Client: The target is an OB-fold nucleic acid binding domain from Trueperella: MREKSVLTGAVRAITYPGVGTPARLHIRLQTARGIISLIFLSRETIECIDIGSQLTVTGTLTTHRAIPTMFNPSYVVEDSHEQQQ

The starting minibinder is: NKYEKLMIIIKYYKIVENKMSIVETILERLRKNKSDEKLIERYEKIYNTLDQIAGLLEKMYMKVNDQ

This is the structural model for those sequences.
């Protein structure tokens, strides 16, 4: 069984899939452990999340090109007023 | 082609995740009912196998996506 990690951080980038491409949403999250990648393999959008949003995510951390990555994590949008340019 | 490979990987990933969710629900119920430990261990082994398959599919996704 792969261990689950719980991490909290601010959204730094959101990459939406292109029209007609496989459904995939990629989020870069700045955490206390550094930048991690979140890959959602069957959704194109995510409600109530913008740059600067605080997320708490739960999932298995793996590594891709030395970047910690979670596939299809569960998440909670924290009640935060953090804003980013 | 790359697109077709990615769609297949995503398809199986969803199937595996759904099966893992079902097994998690079974385990939660068995633990609450204080069921036989050998039965619980059997379902835990099934969960672990599904989780390893999910990890393999994630690696395959990353490899194909980088091509």
């Amino acid at each position: 069984m792969r261990e689950k990690s719980v991490l909290t951080g601010a959204v730094r980038a959101i990459t939406y899939p292109g029209v007609g491409t496989p459904a995939r949403l990629h989020i870069r999250l700045q955490t206390a452990r550094g930048i991690i990648s979140l890959i959602f393999l069957s959704r194109e959008t995510i409600e109530c999340i913008d740059i600067g949003s605080q997320l708490t995510v739960t999932g298995t951390l793996t590594t891709h090109r030395a970047i910690p990555t979670m596939f299809n994590p569960s998440y909670v949008v924290e009640d935060s007023h953090e804003q980013q340019q | 082609n790359k697109y077709e490979k990615l769609m297949i990987i995503i398809k199986y990933y969803k199937i595996v995740e759904n099966k893992m969710s079902i097994v998690e629900t079974i385990l939660e119920r068995l633990r609450k009912n204080k069921s036989d430990e050998k039965l619980i261990e059997r379902y835990e082994k099934i969960y672990n196998t599904l989780d390893q398959i999910a990890g393999l599919l994630e690696k395959m996704y990353m490899k194909v996506n980088d091509q």

Consultant: All the structures and binding changes here are computational predictions, not measurements.

Client: What does K14E do in the binder's first helix?

Consultant: The modelled interface deteriorates sharply. K14 rests against target S42, and with glutamate the binder has no reliably predicted placement. Charge reversal may matter, but that lone contact cannot establish why.

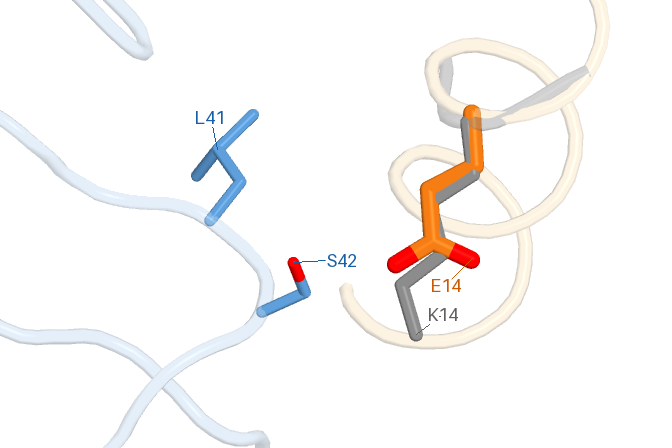
K14E overlaid on the earlier pose near L41 and S42, with the old side chain gray, the new one orange and target residues blue. Here and below, any dashes link polar atoms that lie close in one sampled model; some don't hold up in repeat predictions, and the text doesn't count them.

Client: And Y13A, next door?

Consultant: Predicted affinity is higher, making this the running best. Tyrosine touches target L41 and N72, while alanine keeps only L41, and binder E17 loses its hydrogen bond to N72. These losses do not explain the gain.

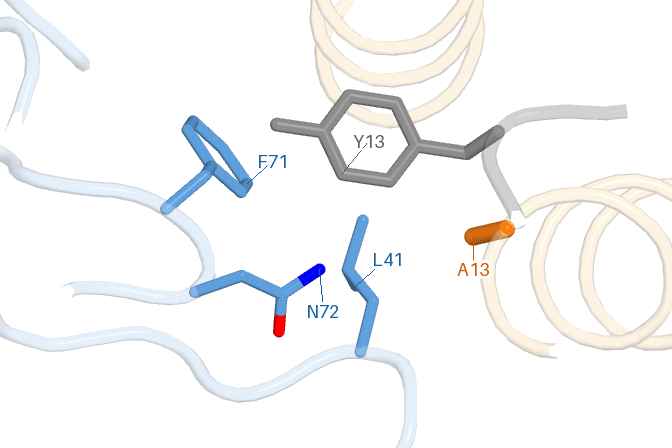
Y13A beside target L41, F71 and N72.

Client: Keeping A13, what about D51G in the second helix?

Consultant: It is strongly disfavored by the calculation. D51 hydrogen-bonds to the backbone of target R2 and forms salt bridges with R2 and K4. Glycine has no side chain to pair with those positive charges, and no dependable pose emerges.

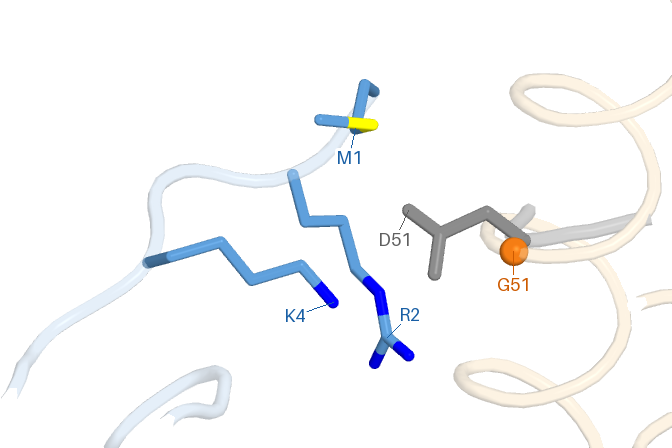
D51G overlaid on the earlier pose, with target M1, R2 and K4.

Client: How does Y3S+Y61I fare?

Consultant: The pair is predicted to weaken binding greatly. Binder Y3 lies against target loop residues T21 and P22, while Y61 hydrogen-bonds to target R24 and covers I39, L41 and F71 on the strands. With both rings gone the pose is uncertain, and neither edit can be blamed alone.

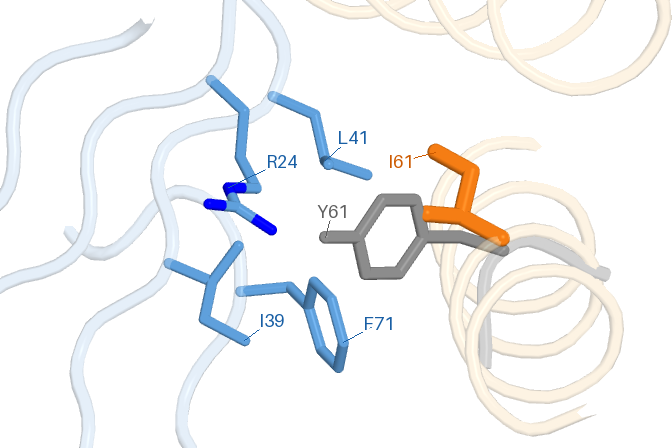
Y61I overlaid on the earlier pose, with target R24, I39, L41 and F71.

Client: What happens with D51Y?

Consultant: This variant is far inferior by the score. The binder adopts a different pose, with Y51 against target P22, R24 and S42 and hydrogen-bonded to the S42 backbone. These contacts apparently cannot replace aspartate's hold on R2 and K4.

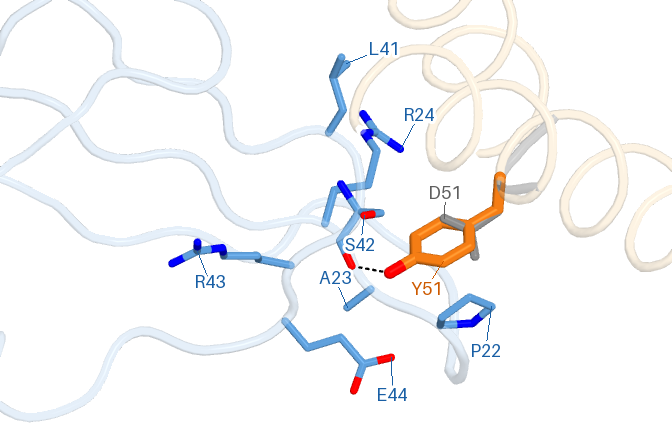
D51Y with the old binder overlaid on the new pose, near target P22, R24 and S42.

Client: And N48Y, a helical turn away?

Consultant: Predicted affinity is much lower. N48 sits against target M1, and tyrosine leaves the binder without a convincing placement. The ring may be too bulky beside the start of the target chain.

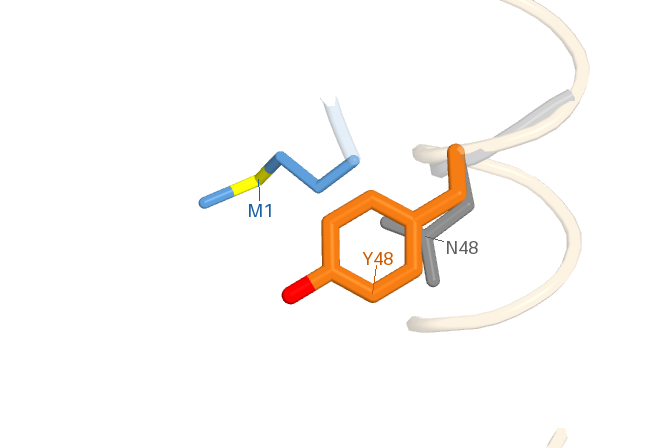
N48Y overlaid on the earlier pose, beside target M1.

Client: What about A54G, also in the second helix?

Consultant: The modelled interface deteriorates. Alanine and glycine both merely graze target R2, so contacts offer little explanation. Glycine's greater backbone freedom may destabilize the helix.

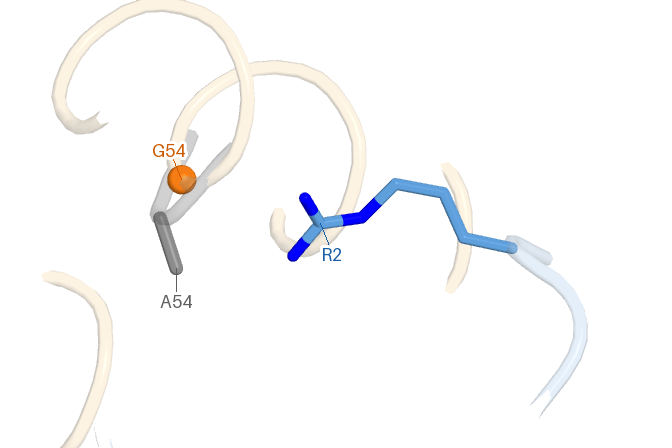
A54G beside target R2.

Client: How does K14Q compare with the running best?

Consultant: The calculation disfavors it heavily. Replacing the lysine beside target S42 again leaves no trustworthy pose. Since neutral glutamine fares badly too, I infer that lysine's positive charge or long reach matters.

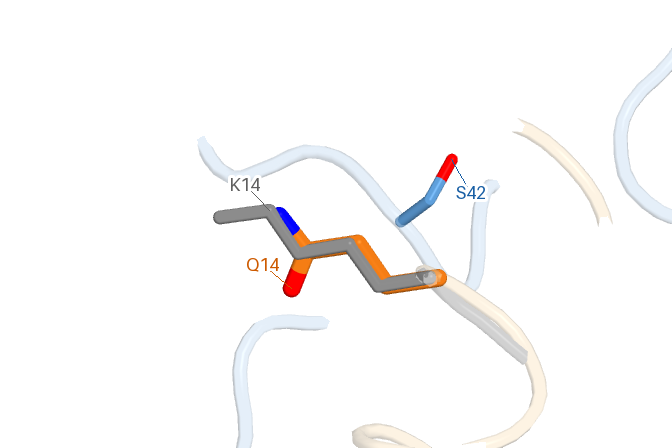
K14Q overlaid on the earlier pose, beside target S42.

Client: What does D51E do?

Consultant: It is predicted to weaken binding substantially. Glutamate keeps the negative charge but adds a carbon, and the binder's placement becomes uncertain. Aspartate's contacts with target R2 and K4 probably depend on length as well as charge.

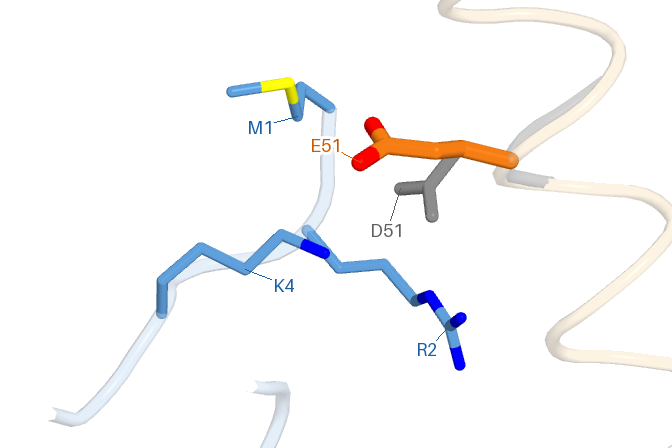
D51E overlaid on the earlier pose, with target M1, R2 and K4.

Client: And N48D+N65E, both in the second helix?

Consultant: The modelled interface improves, so both edits join A13 in the running best. D48 keeps the contact with target M1 and adds a hydrogen bond to its backbone. N65 only brushes target R24, H64 and R65, whereas E65 forms salt bridges with both arginines and hydrogen-bonds to H64, a bond that binder D66 loses. Acids plausibly suit these basic surroundings, but neither edit is isolated.

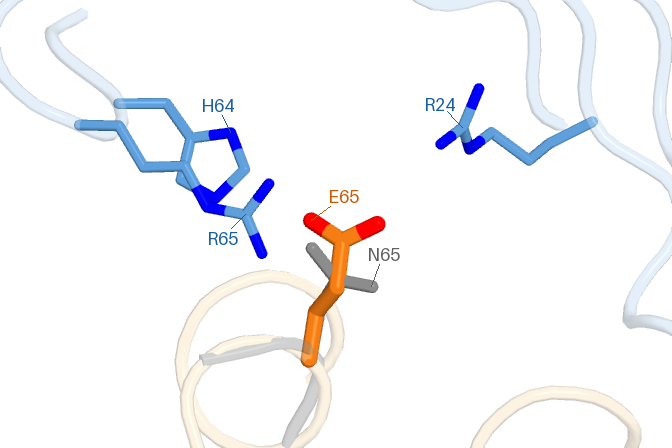
N65E with target R24, H64 and R65.

Client: From there, what about Y61H+E65V?

Consultant: Predicted affinity is far lower, and the pose cannot be assigned reliably. Histidine offers less reach and nonpolar surface than the tyrosine spanning target R24, L41 and F71. Valine cannot reproduce glutamate's salt bridges or its hydrogen bond to target H64. Either edit could be responsible, or both.

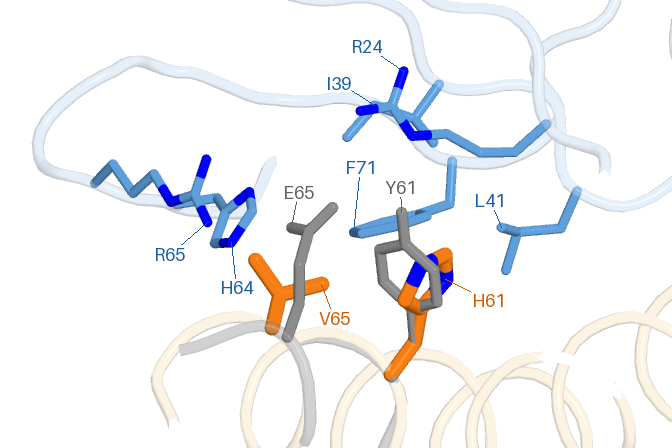
Y61H+E65V overlaid on the earlier pose, with target R24, L41, H64, R65 and F71.

Client: What if A13Y restores the original tyrosine?

Consultant: That is favored by the calculation and becomes the running best. Y13 reaches target N72 as well as L41. Binder E17 regains its hydrogen bond to N72, D66 regains its bond to target H64, and I10 touches target S42. Meanwhile, D51 loses target K4, and E65 loses its bonds to target H64 and R65.

Alanine is preferred alongside N48 and N65, and tyrosine alongside D48 and E65. The preference may depend on the rest of the binder, though the contacts do not explain the reversal.

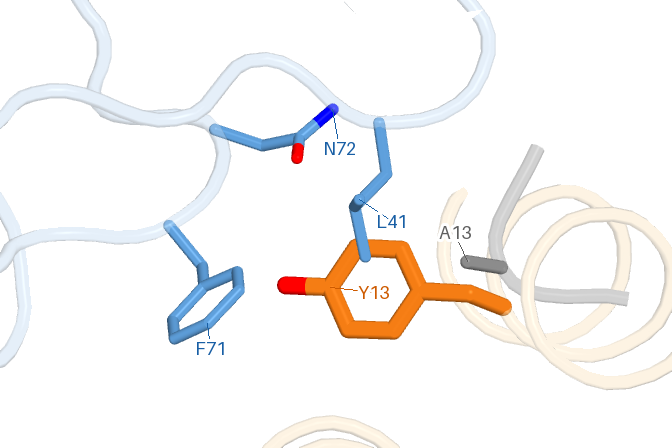
A13Y beside target L41, F71 and N72.

Client: With Y13 back, how does D51T+D66E do?

Consultant: The modelled interface deteriorates badly. T51 makes no steady contact, giving up aspartate's hydrogen bonds and salt bridge with target R2, while binder Y47 and D48 lose interactions with target M1. E66 touches target H64 but lacks D66's hydrogen bond to it and salt bridge with R65, though binder E65 gains hydrogen bonds to both. Earlier variants make position 51 the likelier cause, without clearing D66E.

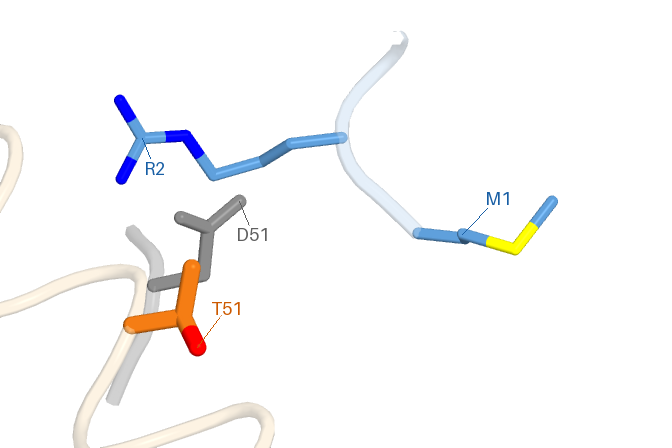
D51T beside target M1 and R2.

Client: And E58Y, midway along the second helix?

Consultant: By the score, it is markedly inferior. E58 forms a salt bridge with target R2 and touches F71, while tyrosine contacts L41 and F71 but drops the bridge. Binder D51 also loses its hydrogen bond to the R2 backbone, and Y47 leaves target M1. A few new contacts elsewhere seem unable to offset a looser grip on the target's first residues.

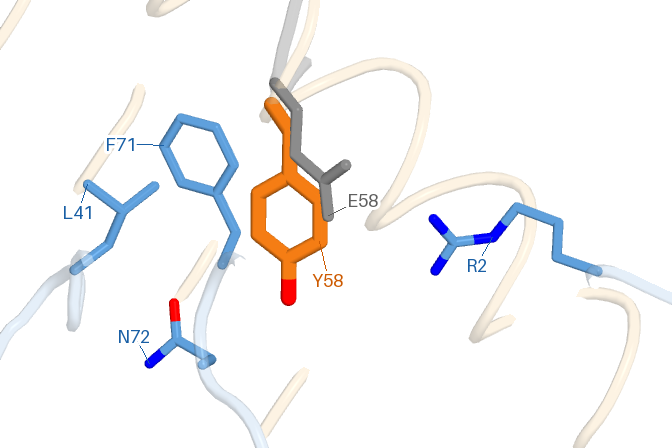
E58Y with target R2, L41, F71 and N72.

Client: What about Y13Q?

Consultant: It is predicted to weaken binding considerably. Glutamine keeps target L41 but loses N72, even as binder D51 recovers target K4 and E65 recovers target H64 and R65. This resembles the alanine pattern, suggesting that the ring is useful with D48 and E65 present.

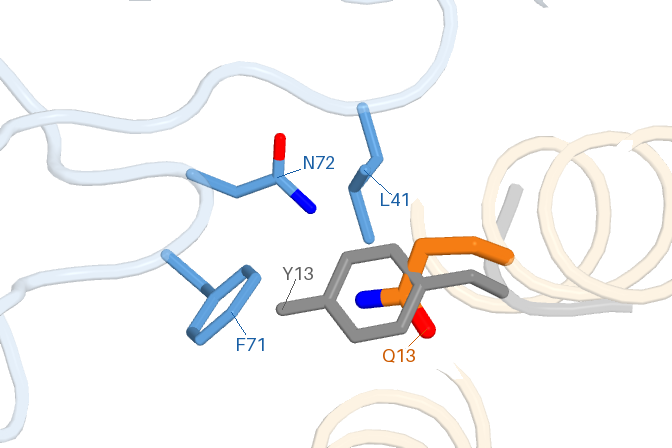
Y13Q beside target L41, F71 and N72.

Client: And L6Y, in the first helix?

Consultant: Predicted affinity is lower. Both side chains lie against target P22. Binder Y3 gains a hydrogen bond to the target G20 backbone, and E65 gains contacts with target H64 and R65, so the drop is not evident from the contacts. Leucine may simply fit better.

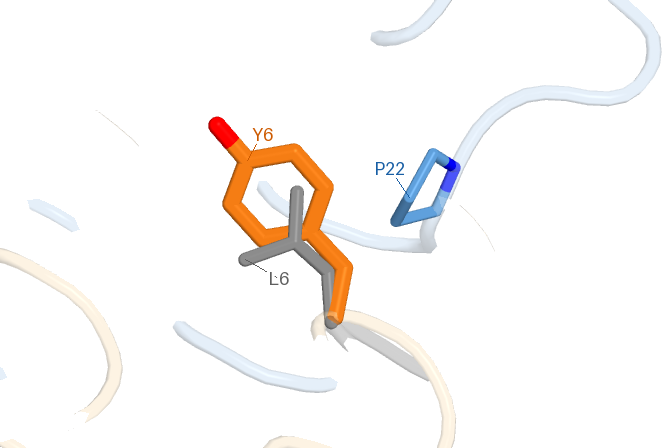
L6Y beside target P22.

Client: Which design is best overall?

Consultant: The one carrying N48D+N65E, with Y13 restored, whose predicted affinity is much higher than the starting design's. Its modelled interface is confident, and its sequence is: NKYEKLMIIIKYYKIVENKMSIVETILERLRKNKSDEKLIERYEKIYDTLDQIAGLLEKMYMKVEDQ

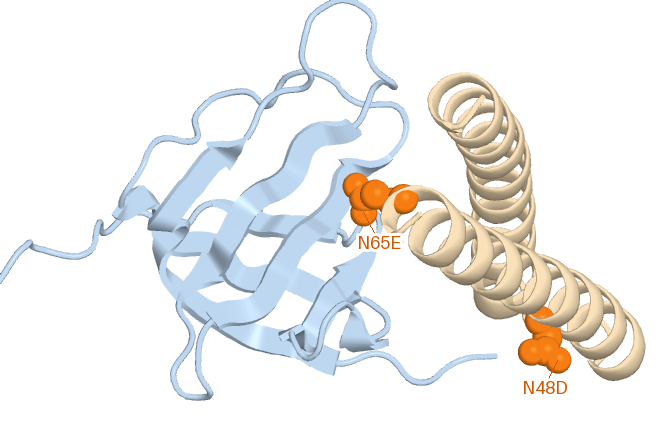
The final complex, with the target pale blue, the binder pale orange and side chains differing from the start as orange spheres.

Client: What does this target want from a binder?

Consultant: The predictions favor acids facing its basic patches. Binder D51 and E58 hold target R2, and position 51 appears to need aspartate specifically. D48 at target M1 and E65 at target R24 are favored as a pair, while D66 engages target H64 and R65.

Between those patches, the favored design uses aromatic and nonpolar side chains. Binder Y61 spans target R24, L41 and F71, with M62 also against F71, although Y61 is only tested in double edits. Binder Y3, L6, M7 and I10 gather around target P22. Keep K14 beside target S42 and, with D48 and E65 present, Y13 against target L41 and N72.

The calculation argues against replacing D51 or K14, even with similar residues, against tyrosine at binder positions 6, 48 or 58, and against glycine at 54.